The target is the epsilon subunit of DNA polymerase III from Spirochaetales, possibly just one domain of it.

Target sequence: MQQSNIISDCGKLSRLFADGTVFTAFDTETTGLKPEYERLIEIGAIRFDKNGIIARYDILINPGKPIPPGASAINNITDDMVRNCPLIESVLPDFLTFVRDSVLVAHNAGFDLSFVNKELERSGFNPLKNNAADTVHLARSRFPQLPNHKLQSLAAYFGIDVRNAHRAEDDARVCMEVFLRCLNAG

Starting minibinder: MTPEERKAAVARAERIPIKADGPIAAAVGSGNPDIQIELAEEIAEEEGVTDPEELDVFKNAFFRSTR

Predicted complex (target, then binder):
């Protein structure tokens, strides 16, 4: 199956952005680390272009299993919060419509893409074919002098306001802001 | 585990230093989640984390702290 192509060339991304290409920054929360065994429990996303934010998306998802304490301790998502939320197979069509053919943006994108693509596979969909950008890679390339390239460290460095750390939509927004700083550094 | 014990496990994982030229930064920069998860498991072992529930909390906290 074909999967997303990571664009690592910041110049190409800058030209796409300047030409009016639509991007979608996204972040996921999960029950754990390995997509073979764990499930999505939140997707947050920000659709944007050179004119600003176009749309926002945030959905909590019932994983169909208990959320392990290790994951809950980090993402603050509990079984009670997701008990009456839709199952992933109900969520995926809306998410696919939200991203359309936009260029995806995520921080450590391989993680988020692997989880989304595994859920697509489980539900009988093709994997995402969108081009994508990884803000860890871009930030390491453009700001190699920084001591680390964690999302929250980059947010602090760039003075990006962090409102709801641990919620996927706000992390997606911060990821969008980091992406824009990486494009503008050139 | 109590909420206090989970908080302590999270804090323990977050105290692991991440140096820009070190192996943790290299694993994150690889973009490969499998390498990153394997490193989290190695770090937990080096820290002597043996309780299964504590191990789960530690690995998740460590992984998130490197993003």
């Amino acid at each position: 199956m074909q999967q997303s192509n990571i664009i690592s060339d910041c110049g190409k991304l800058s030209r796409l952005f300047a030409d009016g290409t639509v991007f979608t920054a996204f972040d996921t929360e999960t029950t754990g680390l390995k997509p073979e065994y764990e499930r999505l429990i939140e997707i947050g996303a920000i659709r944007f272009d050179k004119n600003g934010i176009i749309a926002r998306y945030d959905i909590l998802i019932n994983p169909g299993k208990p959320i392990p304490p290790g994951a809950s301790a980090i993402n603050n998502i509990t079984d009670d919060m997701v008990r009456n939320c839709p199952l992933i197979e109900s969520v995926l069509p809306d998410f696919l419509t939200f991203v359309r053919d936009s260029v995806l943006v995520a921080h450590n994108a391989g993680f988020d893409l692997s989880f989304v693509n595994k859920e697509l596979e489980r539900s009988g969909f093709n994997p995402l074919k969108n081009n994508a950008a990884d803000t860890v890679h871009l930030a390491r390339s453009r700001f190699p002098q920084l001591p680390n390239h964690k999302l929250q460290s980059l947010a602090a460095y760039f003075g990006i306001d962090v409102r709801n750390a641990h919620r996927a939509e706000d992390d997606a927004r911060v990821c969008m802001e980091v992406f824009l700083r990486c494009l503008n550094a050139g | 585990m109590t909420p206090e014990e989970r908080k302590a496990a999270v804090a323990r994982a977050e105290r692991i230093p991440i140096k820009a030229d070190g192996p943790i930064a290299a694993a994150v920069g690889s973009g490969n989640p499998d390498i990153q998860i394997e490193l989290a498991e190695e770090i937990a072992e080096e820290e002597g984390v043996t309780d299964p529930e504590e191990l789960d909390v530690f690995k998740n906290a460590f992984f998130r702290s490197t993003r």

All structures and outcomes here come from a predictive model rather than measurement, and real binding may differ.

## Variant 1: D56E/A61S/F63Y

D56E/A61S/F63Y sharply reduces predicted binding relative to the starting design, which remains the incumbent. In the binder's fourth helix, A61 rests against target I74 and F63 against target L33 and F111, while D56 is peripheral. Adding hydroxyls at these greasy contacts may be costly, but the variant has no reliable placement on the target to inspect.

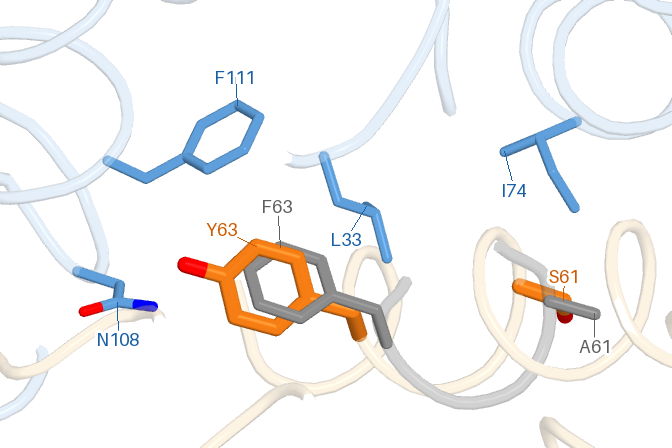
Binder edits F63Y and A61S, with old side chains in gray, new ones in orange, and target L33, I74, N108 and F111 in blue. Here and below, any dashes link polar atoms that lie close in one sampled model; the text goes by what most predictions agree on, which may be fewer bonds.

## Variant 2: I18K/G29A/F62L

With I18K/G29A/F62L, predicted affinity falls steeply and no convincing complex emerges. Binder I18 lies against target K150, so a lysine here might be repelled. Binder G29 only grazes target R140 and F62 has no consistent target contact, but their edits could also contribute.

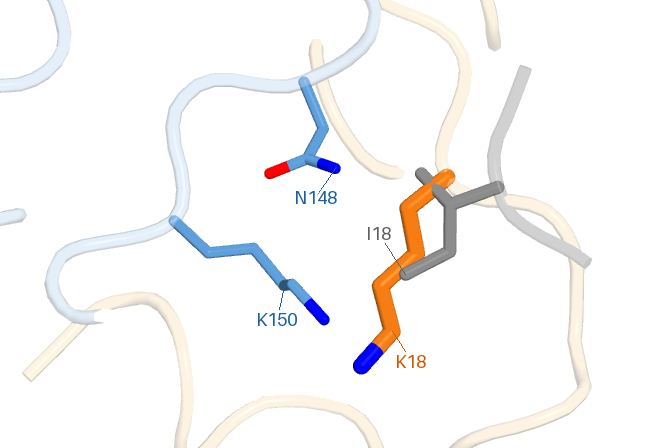
Binder edit I18K beside target N148 and K150.

## Variant 3: K59L

K59L improves predicted binding and gives a new incumbent. Lysine and leucine alike only brush target L33 from helix 4, so the contacts do not explain the gain.

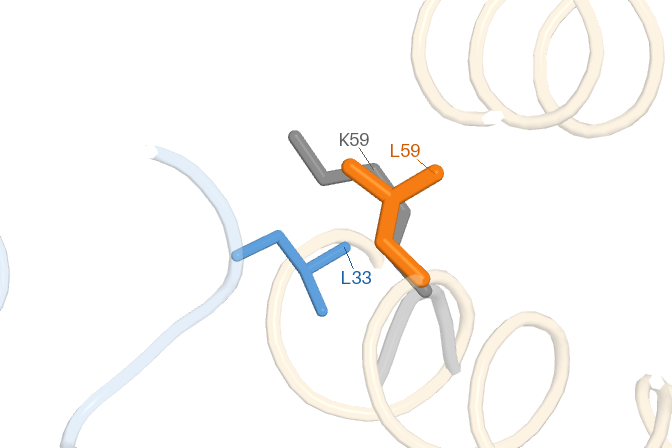
Binder edit K59L near target L33.

## Variant 4: A26L/P33G/V57R

A26L/P33G/V57R is expected to be a much weaker binder, and its position on the target is uncertain. The incumbent's P33, in helix 3, sits against target G110 and F111, its V57 meets target G70, and its A26 skims target R140. Glycine removes the proline ring's surface and rigidity, while the other edits add bulk. Any of these could be responsible.

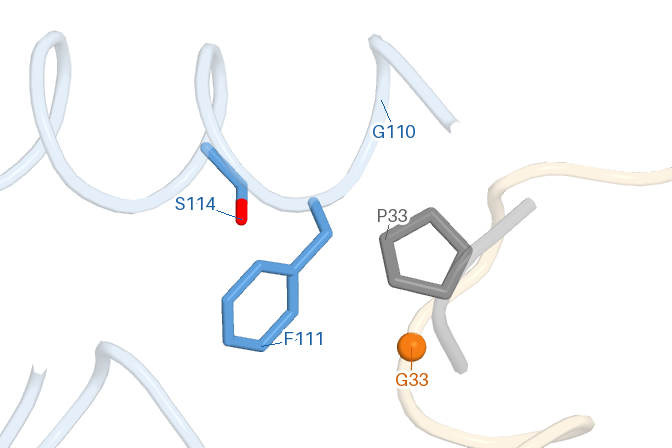
Binder edit P33G with target G110, F111 and S114, the variant overlaid on the earlier design's pose.

## Variant 5: V28A/P33E/V57M

V28A/P33E/V57M ranks far lower, without a dependable binding mode. Alanine shortens the binder side chain that meets target V136, glutamate brings charge to the contact with target F111, and methionine needs more room beside target G70. Poorer nonpolar packing is a plausible cause.

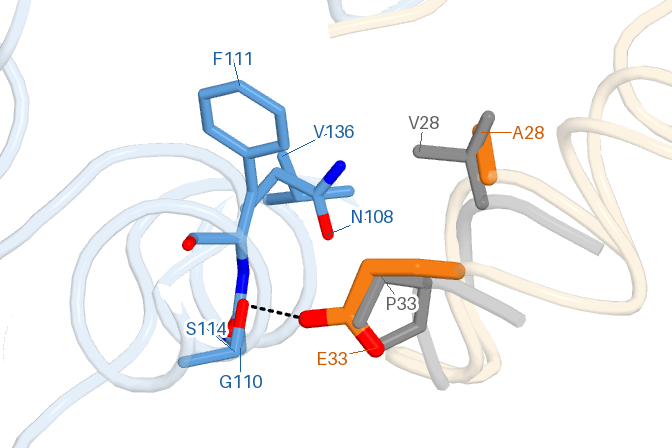
Binder edits P33E and V28A with target G110, F111 and V136.

## Variant 6: N60I/T66S/R67Y

Predicted affinity rises with N60I/T66S/R67Y, and all three edits carry forward. Where binder N60 rested on target G70 alone, I60 also reaches target L33, A71 and I74, a patch that seems suited to a hydrophobic side chain. Binder S66, like the threonine before it, hardly meets target K150.

At the binder's tip, Y67 gives up the arginine's salt bridges to target D27 and D112 and makes only light contacts, while binder R64 picks up target D27. This variant alone cannot say which edit helps.

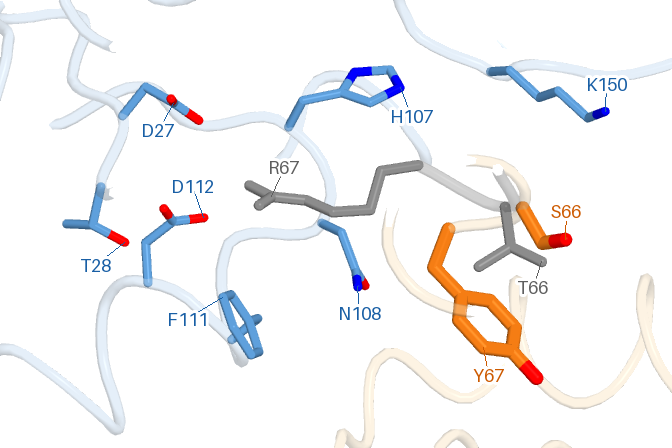
Binder edits R67Y and T66S among target D27, H107, N108, D112 and K150.

## Variant 7: Y67R

The reversal Y67R reduces predicted binding, so tyrosine stays. Arginine recovers its salt bridge to target D112 and hydrogen bonds to the target backbone at H107 and L151. However, binder R64 loses target D27, and binder I60 loses target G70. Tyrosine may win by letting helix 4 settle more favorably, despite having fewer polar contacts of its own.

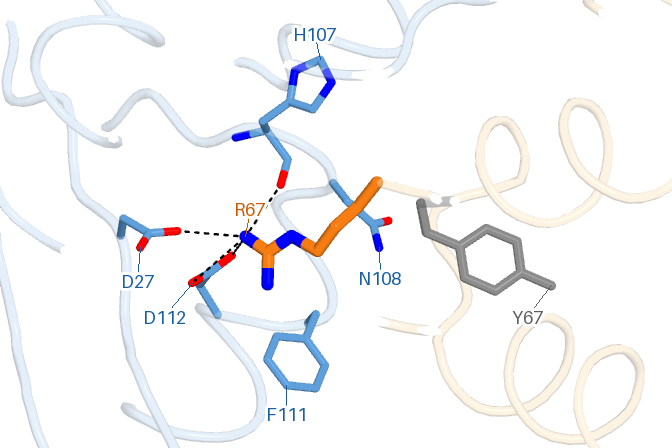
Binder edit Y67R with target D27, H107, N108 and D112.

## Variant 8: P33S/F63R/S66T

P33S/F63R/S66T is predicted to destabilize the complex severely, leaving no trustworthy arrangement of the two chains. Binder P33 and F63 both lean on target F111, so making them polar probably strips that ring of its nonpolar partners. S66T restores an earlier binder residue that scarcely reaches target K150.

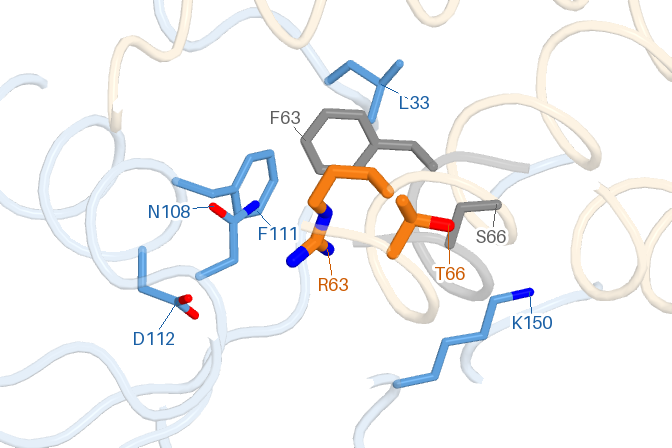
Binder edits F63R and S66T with target L33, F111 and K150.

## Variant 9: R6I/S30T/E38K

R6I/S30T/E38K is expected to be a much stronger binder and becomes the incumbent. In helix 1, R6 lay against target A73, whereas I6 meets target P69, a natural partner for a nonpolar side chain. Binder positions 30 and 38 have no lasting target contact before or after.

Elsewhere, binder A20 gains packing and a backbone hydrogen bond with target P147, and binder V28 shifts from target R140 to V136. Binder I60 loses target I74, and R64 loses target D27. The whole binder may be seated better, but no single edit can take the credit.

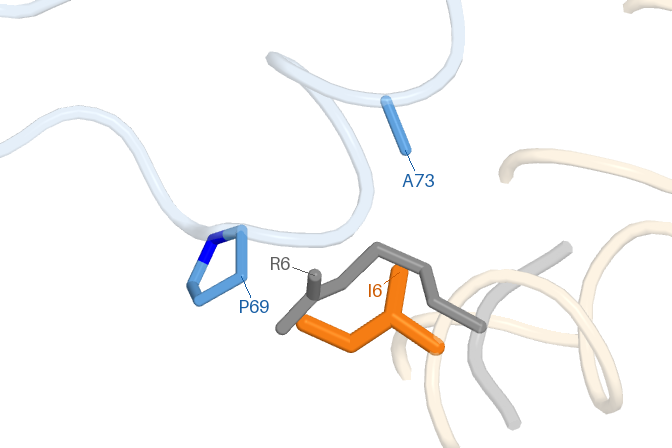
Binder edit R6I beside target P69 and A73.

## Variant 10: G29A/I37V/D51E

G29A/I37V/D51E ranks lower. Binder V37 keeps the isoleucine's contacts with target L33 and K34, position 29 still grazes target R140, and position 51 stays out of the interface. The losses lie elsewhere: binder I6 leaves target P69, and binder A20 leaves target P147.

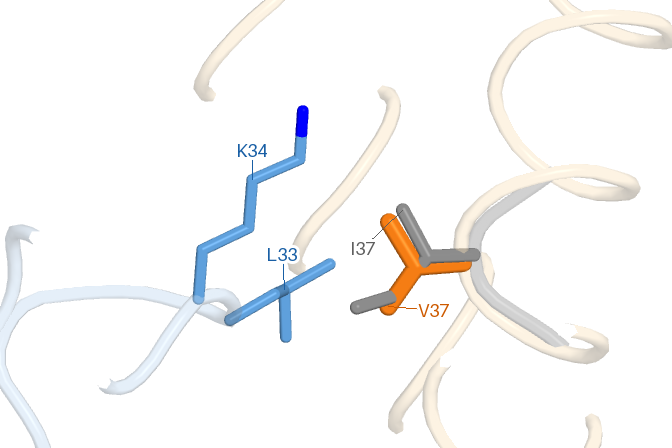
Binder edit I37V with target L33 and K34.

## Variant 11: G29A

With G29A alone, predicted affinity falls. This helix 2 position only skims target H137 and R140 as either residue, yet the binder's I6 and A20 contacts vanish again. Glycine may allow a backbone shape or close approach that alanine hinders, which could also account for the previous result.

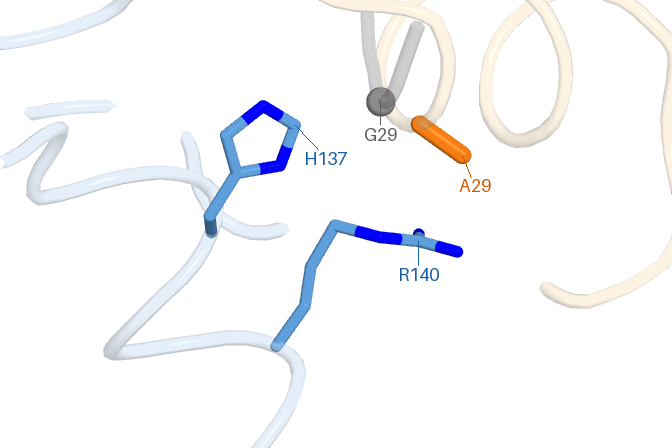
Binder edit G29A near target H137 and R140.

## Variant 12: E14N/A26T/F63Y

E14N/A26T/F63Y is expected to be a weaker binder. Y63 keeps the ring's contacts with target L33 and F111 and adds a hydrogen bond to target N108. Meanwhile, binder A20 and Y67 lose their hydrogen bonds to target P147 and H107, and binder positions 14 and 26 lose their faint contacts. The new bond apparently does not make up for the other changes.

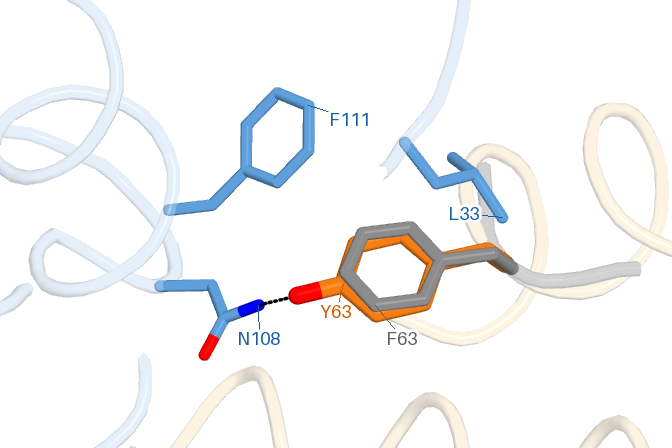
Binder edit F63Y among target L33, N108 and F111.

## Variant 13: A25E/I60N/Y67K

After A25E/I60N/Y67K, predicted binding is greatly reduced and the binder cannot be placed with confidence. The edits remove the isoleucine lying on target G32, G70 and A71 and the ring lying on target H107 and N108. They also add charge at binder position 25, whose backbone bonds to target R140. Lost packing is a reasonable guess at the cause.

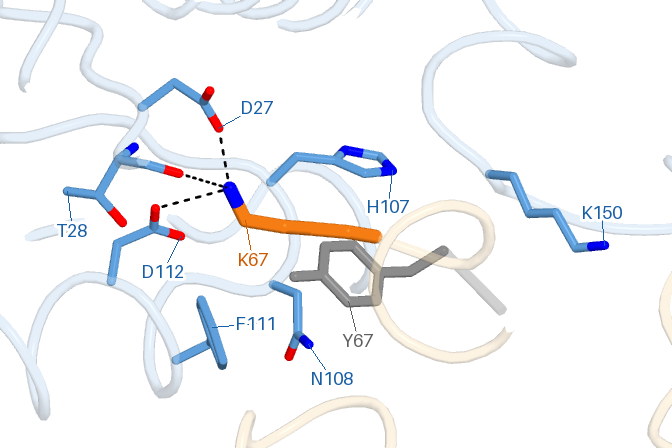
Binder edit Y67K with target D27, H107, N108 and D112.

## Variant 14: V57F

V57F is predicted to destabilize the complex strongly. Phenylalanine keeps the valine's contact with target G70 and extends to target P69, but binder I6 loses P69 and binder A20 loses target P147. The ring seems to crowd a tight spot and shift the binder.

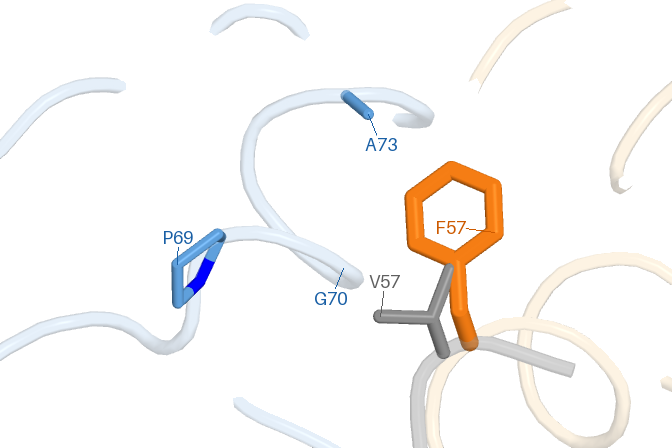
Binder edit V57F beside target P69, G70 and A73.

## Variant 15: D34E

D34E reduces predicted binding. Binder D34, in helix 3, has no persistent target contact, but the longer glutamate comes close to target E36, suggesting charge repulsion. Binder I6 also slips off target P69.

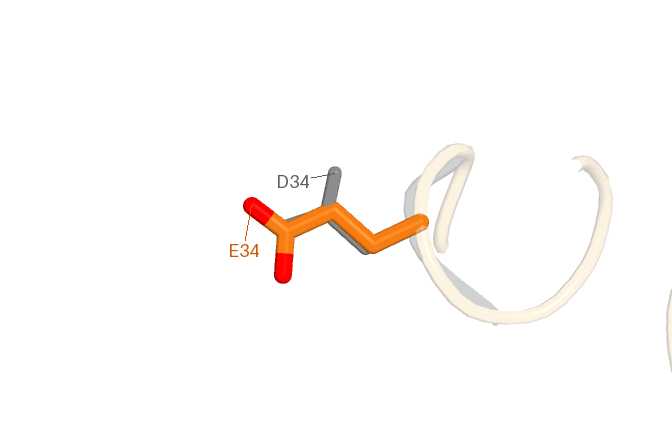
Binder edit D34E, with no target residue near enough to draw.

## What this target wants

The best design is variant 9, which carries R6I/S30T/E38K/K59L/N60I/T66S/R67Y. It ranks far higher than the start, and its interface is confidently predicted.

Final sequence: MTPEEIKAAVARAERIPIKADGPIAAAVGTGNPDIQIKLAEEIAEEEGVTDPEELDVFLIAFFRSSY

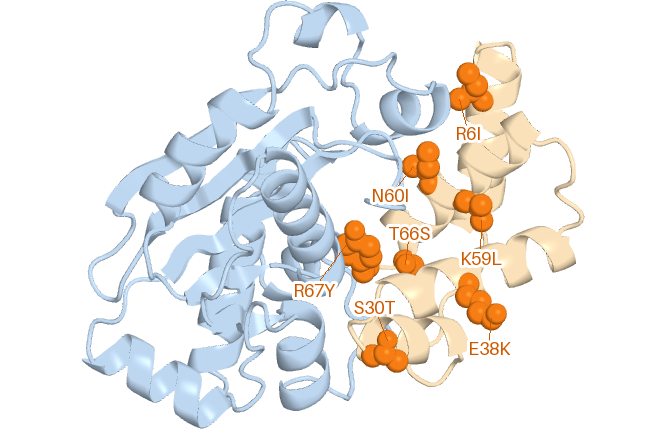
The final complex, with the target in pale blue, the binder in pale orange and side chains changed from the start as orange spheres.

The predictions favor closely fitted nonpolar side chains on two target patches. Binder P33, I37 and F63 cover the surface around target L33 and F111, while binder I6, V57, I60 and A61 line the target stretch from P69 to I74. Binder I18 and V28 add packing on target K150 and V136. Most of these positions were edited only in combination, so their individual needs are inferred.

Polar contacts complete the modelled interface. Binder E41 and R64 form salt bridges with target K34 and E29, and binder Q36 hydrogen-bonds to target N108. The binder backbone at A20, A25 and S65 bonds to target P147, R140 and K150, and at Y67 to target H107 and L151.

Single edits give the clearest predicted preferences in the binder: leucine over lysine at 59, tyrosine over arginine at 67, and glycine over alanine at 29. The predictions disfavor a bulky residue at 57, a longer acid at 34 and, less certainly, polar replacements for the binder residues facing target F111.